# Refining a nanobody against a putative cytoplasmic protein

Our target was a putative cytoplasmic protein from Gammaproteobacteria.

Target sequence: MSSGCGFPGAPASPALTPGCYGCTAPPGVADNVITEVFMQYSNQQRARVIHVEESDRLSFLPYLFGDDFMIAEMQVYALASKMITGYEGGFWHFIRLPDGGGYMMPDCGPVHLVNSENWFDRTVSADAAGIILTSLAINRRLWAHHDCDNAALTHLFRKRDAQLWSHIEFHPECNEIYAALD

Starting nanobody, numbered sequentially along the chain: QVQLQESGGGLVQAGGSLRLSCAASGRAKGLRYMGWFRQAPGKEREFVAAINRRDGATYDADSVKGRFAISRDNAKNTVYLQMNSLKPEDTAVYYCAAKYGKFFDFTAESFLYWGQGTQVTVSS

Co-folded model of the target and the binder:
Amino acid sequence: MSSGCGFPGAPASPALTPGCYGCTAPPGVADNVITEVFMQYSNQQRARVIHVEESDRLSFLPYLFGDDFMIAEMQVYALASKMITGYEGGFWHFIRLPDGGGYMMPDCGPVHLVNSENWFDRTVSADAAGIILTSLAINRRLWAHHDCDNAALTHLFRKRDAQLWSHIEFHPECNEIYAALD
Amino acid sequence: QVQLQESGGGLVQAGGSLRLSCAASGRAKGLRYMGWFRQAPGKEREFVAAINRRDGATYDADSVKGRFAISRDNAKNTVYLQMNSLKPEDTAVYYCAAKYGKFFDFTAESFLYWGQGTQVTVSS
Repeated sequence: MSSGCGFPGAPASPALTPGCYGCTAPPGVADNVITEVFMQYSNQQRARVIHVEESDRLSFLPYLFGDDFMIAEMQVYALASKMITGYEGGFWHFIRLPDGGGYMMPDCGPVHLVNSENWFDRTVSADAAGIILTSLAINRRLWAHHDCDNAALTHLFRKRDAQLWSHIEFHPECNEIYAALD
Repeated sequence: QVQLQESGGGLVQAGGSLRLSCAASGRAKGLRYMGWFRQAPGKEREFVAAINRRDGATYDADSVKGRFAISRDNAKNTVYLQMNSLKPEDTAVYYCAAKYGKFFDFTAESFLYWGQGTQVTVSS
């Protein structure tokens, strides 16, 4: 696994996690025939995501999560630690959606993801895992901001939630993502 | 994509009843909430009722509580709004709305998909 290693400290630093984790293929490739057909049909949809370049990593999480970005980032890593079997940290990609928002994605091959609250227990691509974990983090932070009457962050996270769900509905693994987020 | 189609609107006398339907087509299986908003002329769109398609929990605006009932038929991806004891102030365009995800705070901004609307007119 190519790993952007480092420790996620308390600084306003890039989303680096402790440890490096070997990964095989990029996420989103689950079934060669079906995945290749979907990728061919969605060639214009491939332009729907933008991998955030190294020079833009420091600005991406504040863009995505506003002033809450340190807490939201740590929620993503905490969820990964709980839900990915054998998670040992590693580098995370930041993915921008062209219509706004984005998500975080671990740099690894397929992962075994478990959500014990809804009995989800399946292997998914790293891309789907990243979307699931980011969506769960957004949902947790959205409720927190709403319950604290923080109107600005509630509005931001509501928008980020909607933007990510709009992406999920066209994802090749949408049924798995729906089940994990249930 | 999800498409929402309302039906059942019309003209009714005060005290009467109407039943609105909203059928979802497309990738409707993952939708968590479906519901209704309404907009009277010159007013902002307001929440009427919603149902959680997973567990059947319902939510009603105070202005319609006890008079309107939302229900679901998940096999048809359809929700219904039974409107009883209608009043002239219920006159509005009624919009079906739907969303994914567990967050719900009764705001129109939380909903991703919308129907074209169906007119309900309650005459005195």

Every structure and binding outcome here was computed, and none was measured.

## Round 1

We began with p.Gly30Tyr + p.Thr107Ala. The binder's Gly30, in CDR1, only grazed target Tyr178, and Thr107, in CDR3, grazed target Arg158.

The predicted effect on affinity was beneficial, and both mutations were kept. Tyr30 now rested against Tyr178, while Ala107 remained peripheral. The added aromatic surface probably helped, though neither mutation was tested alone.

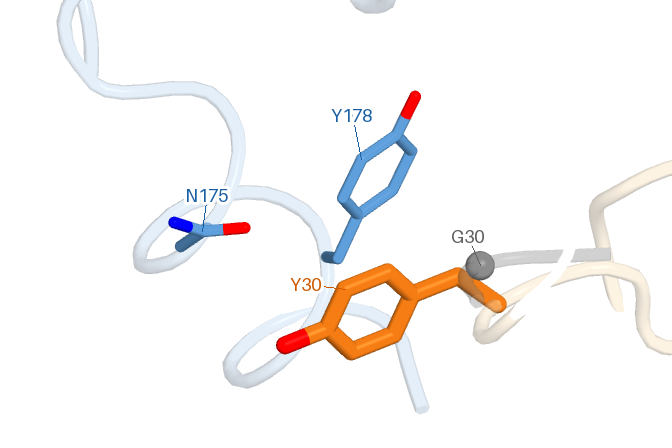
Here is p.Gly30Tyr, old residue gray and new orange, with target Asn175 and Tyr178 in blue. Only one of the repeated predictions is pictured each time, with dashes for its possible hydrogen bonds; the text goes by what most predictions agree on, which may be fewer bonds.

## Round 2

Next came p.Tyr100Leu + p.Asp105Tyr, in CDR3. Tyr100 lay against target Trp165 and Tyr178; Asp105 touched target His146 and formed a salt bridge with Arg158.

Modelled against the target, this binder was a regression from the best design so far. The pose shifted, and although Leu100 kept the aromatic partners, target Arg158 lost its bridges to binder positions 105 and 109. Tyr105 leaned on that arginine, probably a poor substitute for pairing charges.

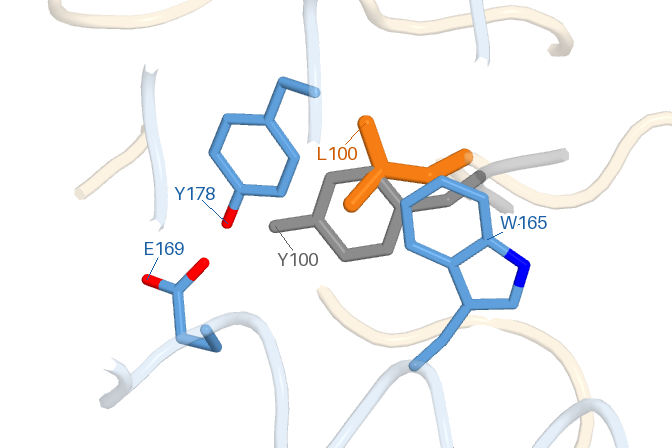
This is p.Tyr100Leu with target Trp165, Glu169 and Tyr178.

## Round 3

With p.Tyr30Val + p.Arg32Ile + p.Asp105Ser, we replaced the ring against target Tyr178 and the residues bridging to target Asp182 and Arg158.

Compared with the best design so far, the binder showed a large loss of predicted affinity. It could not be placed reliably, plausibly because charge pairing had gone from both CDR1 and CDR3.

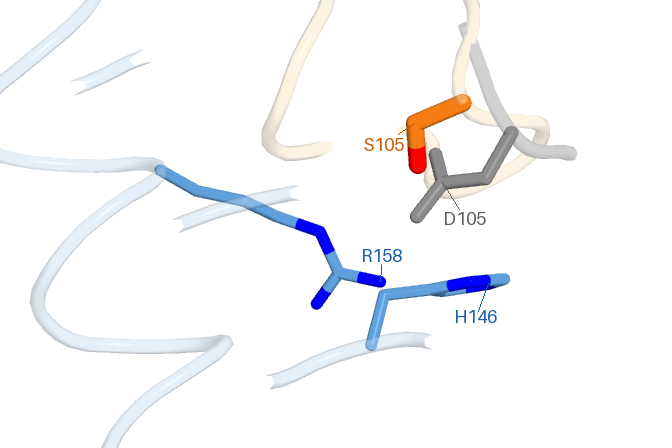
Here p.Asp105Ser is laid onto the earlier pose, beside target His146 and Arg158.

## Round 4

Then came p.Tyr100Ile + p.Phe104Met. In CDR3, Tyr100 sat against target Trp165 and Tyr178, while Phe104 brushed target Trp143.

The expected effect on affinity was strongly detrimental. Yet Ile100 kept its partners, Met104 settled against Trp143, and only binder Asp105's contact with target His146 disappeared. The contacts did not explain so large a drop.

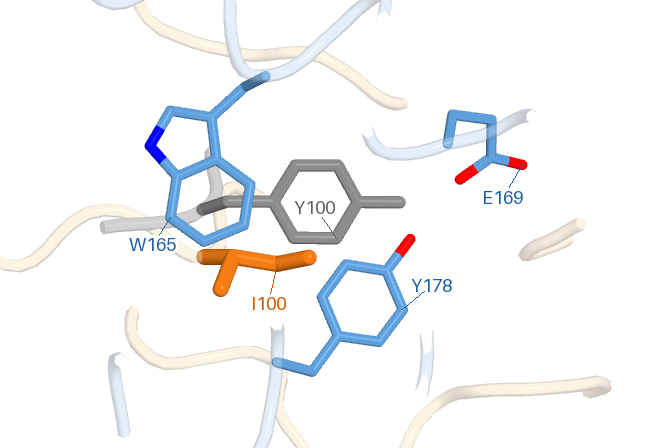
We see p.Tyr100Ile with target Trp165, Glu169 and Tyr178.

## Round 5

This round brought p.Arg27Lys + p.Phe103Tyr + p.Leu112Tyr. Arg27, in CDR1, skimmed target Glu169 and Cys174. In CDR3, Phe103 lay on target Leu142, Trp143 and His146, and Leu112 hardly reached target Ala162 and Ser166.

The prediction was an improvement on the best design so far, and all three were carried forward. Lys27 hydrogen-bonded to Glu169's backbone, and Tyr103 kept its packing while its backbone bonded to target Asn139. Tyr112 covered target Ala162 and Trp165 and hydrogen-bonded to Asp161. A ring with a polar tip seemed to suit that mixed helical surface, though no mutation could take sole credit.

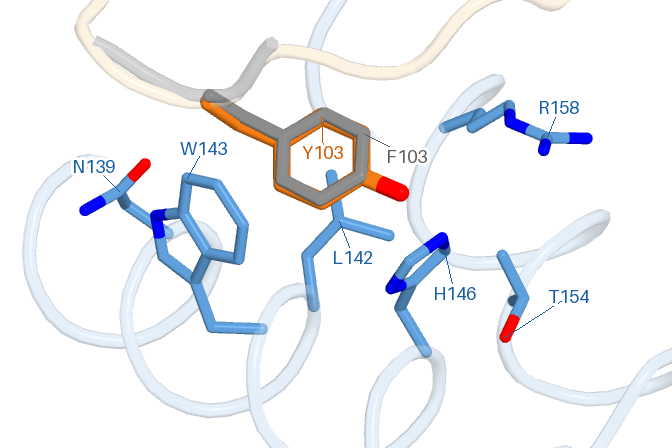
This is p.Phe103Tyr among target Asn139, Leu142, Trp143, His146, Thr154 and Arg158.

## Round 6

We moved to p.Tyr100Asp + p.Tyr112Leu. Both binder tyrosines touched target Trp165, with Tyr100 hydrogen-bonding to target Tyr178 and Tyr112 to target Asp161.

Relative to the best design so far, computed affinity fell sharply. No dependable pose emerged. Removing both rings and setting a short carboxylate against aromatic residues was probably costly.

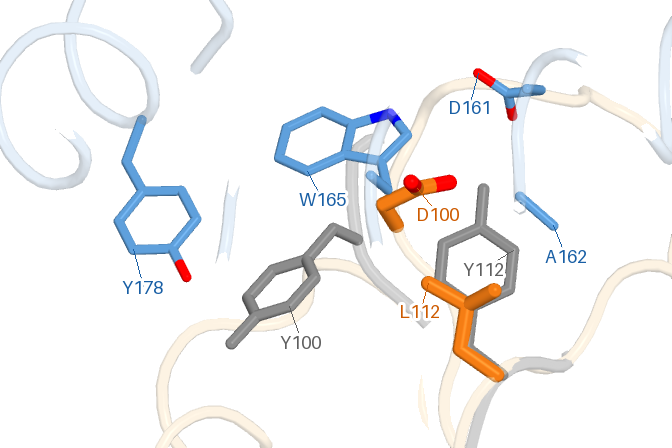
Here p.Tyr100Asp + p.Tyr112Leu is laid onto the earlier pose, with target Asp161, Ala162, Trp165 and Tyr178.

## Round 7

Next was p.Arg54Leu + p.Tyr100Ile + p.Asp105Trp. Arg54, in CDR2, paired with target Asp182, Tyr100 met target Trp165 and Tyr178, and Asp105 paired with target Arg158.

The modelled effect on affinity was severely detrimental, and the binder's placement became uncertain. Hydrophobic replacements could not supply the salt bridges, a likely part of the cost.

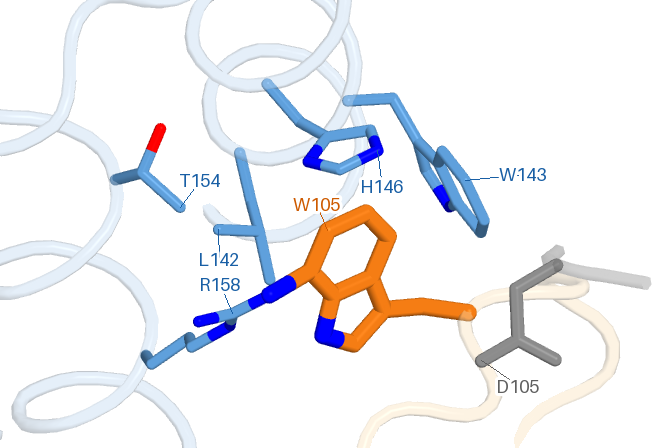
We see p.Asp105Trp with target Leu142, Trp143, His146, Thr154 and Arg158.

## Round 8

The mutations p.Lys99Glu + p.Glu109Gln + p.Ser110Tyr all fell in CDR3. Lys99 grazed target Asp161, while Glu109 held target Arg158 by a salt bridge and Ser110 held it by a hydrogen bond.

This binder was predicted to be a major regression from the best design so far, and had no trustworthy pose. It may have suffered from losing an acid beside Arg158, adding one near Asp161, or crowding position 110.

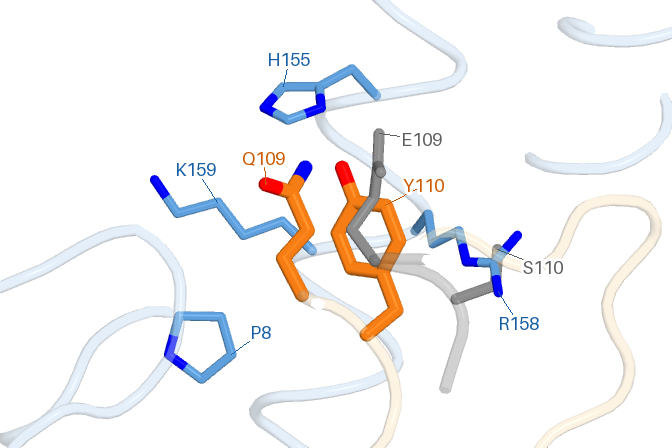
This is p.Glu109Gln + p.Ser110Tyr with target Pro8, His155, Arg158 and Lys159.

## Round 9

Then we had p.Ala107Glu + p.Tyr112Val + p.Tyr113Arg. Ala107 brushed target Arg158, Tyr112 engaged target Asp161, Ala162 and Trp165, and its CDR3 neighbor Tyr113 hydrogen-bonded to target Glu169.

Beside the best design so far, the binder showed essentially no change in predicted affinity, and was not kept. Val112 touched only Ala162, but Glu107 leaned on Arg158 and Arg113 formed a salt bridge with Glu169. Gains and losses may have cancelled.

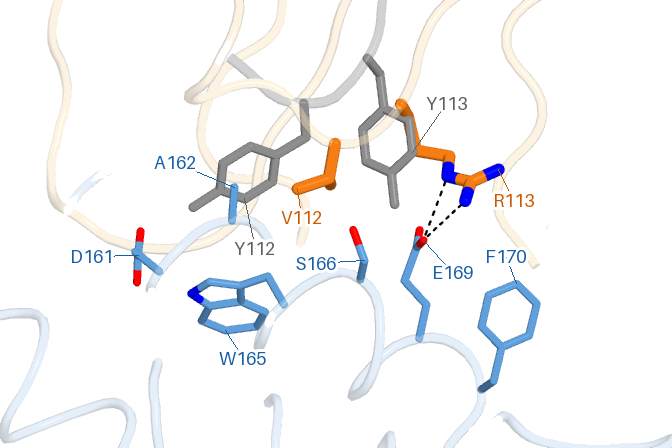
Here is p.Tyr112Val + p.Tyr113Arg with target Asp161, Ala162, Trp165, Ser166, Glu169 and Phe170.

## Round 10

With p.Ala57Ser + p.Tyr100Arg, we changed a CDR2 alanine that had no lasting target contact and the tyrosine against target Trp165 and Tyr178.

No appreciable effect on affinity was expected, and the pair was set aside. Ser57 stayed uninvolved, while Arg100 preserved the packing and bridged to target Glu169. Arginine's long chain and flat tip could apparently stand in for the ring.

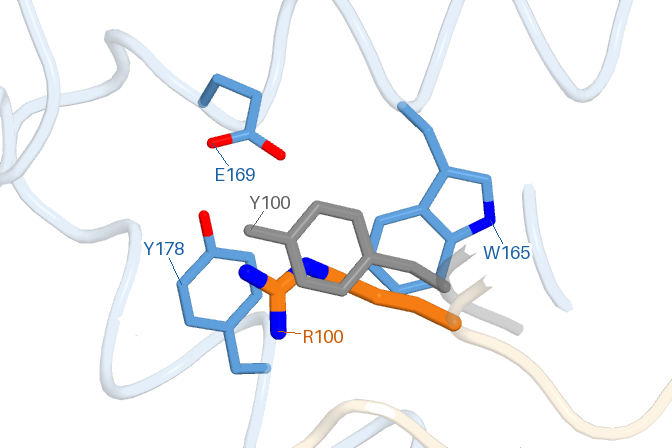
We see p.Tyr100Arg with target Trp165, Glu169 and Tyr178.

## Round 11

Next came p.Phe104Pro + p.Ala108Pro, in CDR3. Phe104 lightly touched target Trp143, and Ala108 had no consistent partner.

The computed result was a step back from the best design so far. Pro104 nestled against Trp143, but binder Tyr103 lost its backbone bond to target Asn139, and binder Glu109 its bridge to target Arg158. The prolines may have constrained the loop unfavorably.

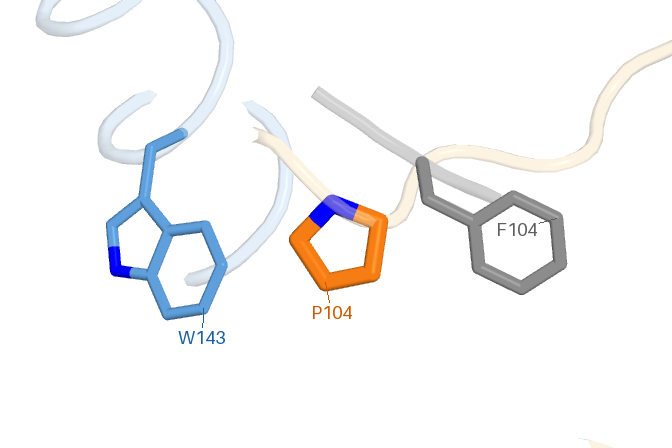
This is p.Phe104Pro beside target Trp143.

## Round 12

This round combined p.Tyr100Arg + p.Ser110Met. Tyr100 lay on target Trp165 and Tyr178, and Ser110 hydrogen-bonded to target Arg158.

Compared with the best design so far, the binder gained predicted affinity, and both mutations stayed. In a shifted pose, Arg100 retained the aromatic partners and Met110 stretched across target Leu142, Arg158 and Asp161. Since Arg100 had appeared in a neutral pair, methionine's flexible, nonpolar reach was the likelier contributor, though it was never isolated.

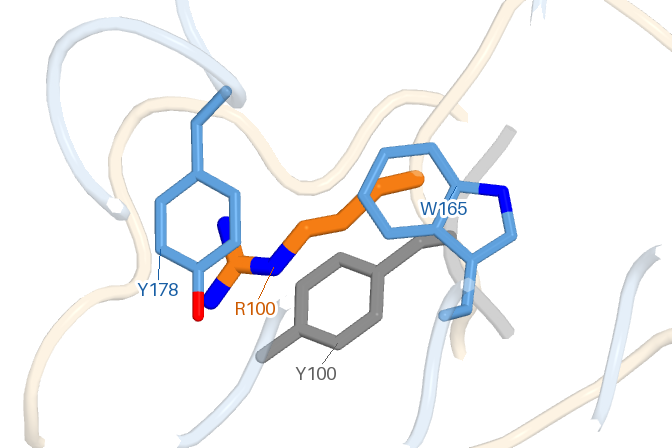
Here is p.Tyr100Arg with target Trp165 and Tyr178.

## Round 13

We turned to p.Arg32Leu + p.Gly101Pro + p.Tyr113Gln. Arg32 bridged to target Asp182, Gly101 in CDR3 skimmed target Trp165 and Leu181, and Tyr113 hydrogen-bonded to target Glu169.

The predicted effect on affinity was heavily detrimental, leaving no convincing pose. The missing charge, a stiffened backbone or the lost ring could each have contributed.

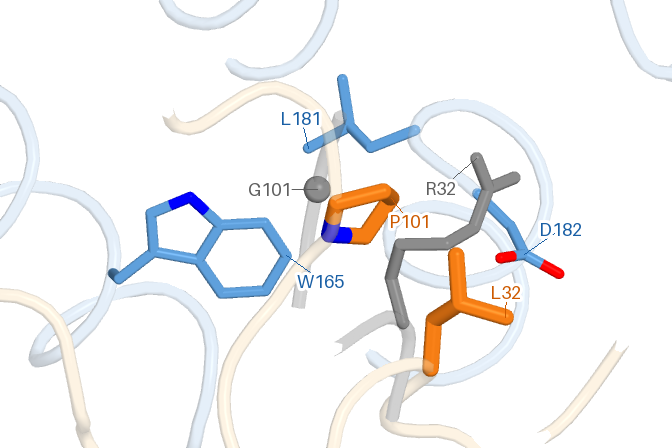
We see p.Arg32Leu + p.Gly101Pro with target Trp165, Leu181 and Asp182.

## Round 14

Then came p.Gly101Leu + p.Glu109Gln. Gly101 just reached target Trp165 and Leu181, and Glu109 rested against target Arg158.

As modelled, this binder fell far behind the best design so far. Leu101 pressed on Trp165 and Gln109 stayed on Arg158, but the pose moved, and contacts with target Asn139, His146 and Asp182 were lost. Bulk at position 101 may have displaced CDR3.

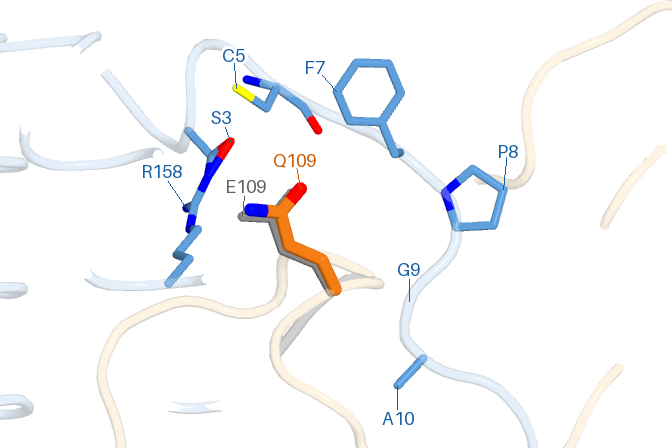
For p.Glu109Gln, the old binder is laid onto the new pose, with target Ser3, Cys5, Phe7, Pro8, Gly9, Ala10 and Arg158.

## Round 15

The next pair was p.Arg100Ile + p.Tyr103Leu. Arg100 lay against target Trp165 and Tyr178, and Tyr103 against target Asn139, Leu142 and Trp143.

Against the best design so far, the binder showed a steep loss of expected affinity. Ile100 kept its partners, but Leu103 made no stable contact. That site probably favored a ring, although every variant carrying Ile100 had also fared badly.

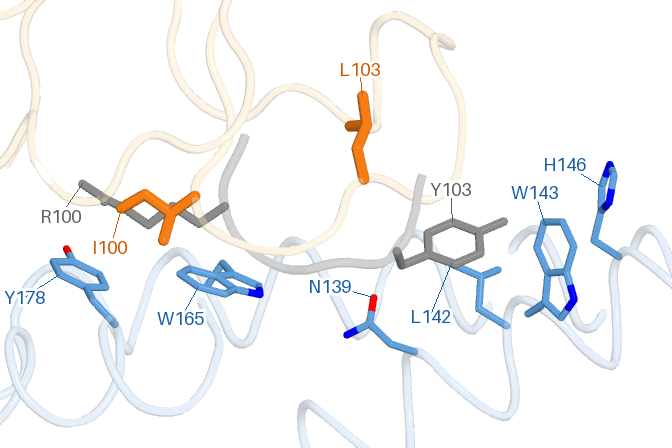
This is p.Arg100Ile + p.Tyr103Leu with target Asn139, Leu142, Trp143, His146, Trp165 and Tyr178.

## What the predictions favored

The overall best design came from round 12, retained the mutations of rounds 1 and 5, and was predicted to bind far better than the start.

Final sequence: QVQLQESGGGLVQAGGSLRLSCAASGKAKYLRYMGWFRQAPGKEREFVAAINRRDGATYDADSVKGRFAISRDNAKNTVYLQMNSLKPEDTAVYYCAAKRGKYFDFAAEMFYYWGQGTQVTVSS

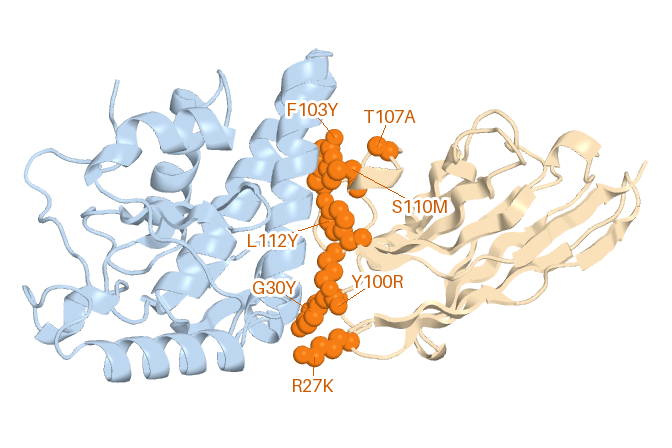
Here is the whole final complex, target pale blue and binder pale orange, with side chains changed from the start as orange spheres.

So what did this target want? The predictions favored broad packing on its helices, mostly through CDR3. That meant tyrosine or arginine at binder position 100 against target Trp165 and Tyr178, an aromatic ring at 103 against target Leu142 and Trp143, and methionine at 110. Tyrosines at 30 and 112 extended the packing, although valine at 112 was tolerated in one combination. The predictions also favored keeping binder Arg32 opposite target Asp182, binder Asp105 and Glu109 around target Arg158, and tyrosine or arginine at 113 for target Glu169.

Because mutations always came in groups, the warnings remained inferences. The predictions disfavored designs that removed those charges, put leucine, isoleucine or aspartate at 100, enlarged Gly101, or introduced prolines into CDR3.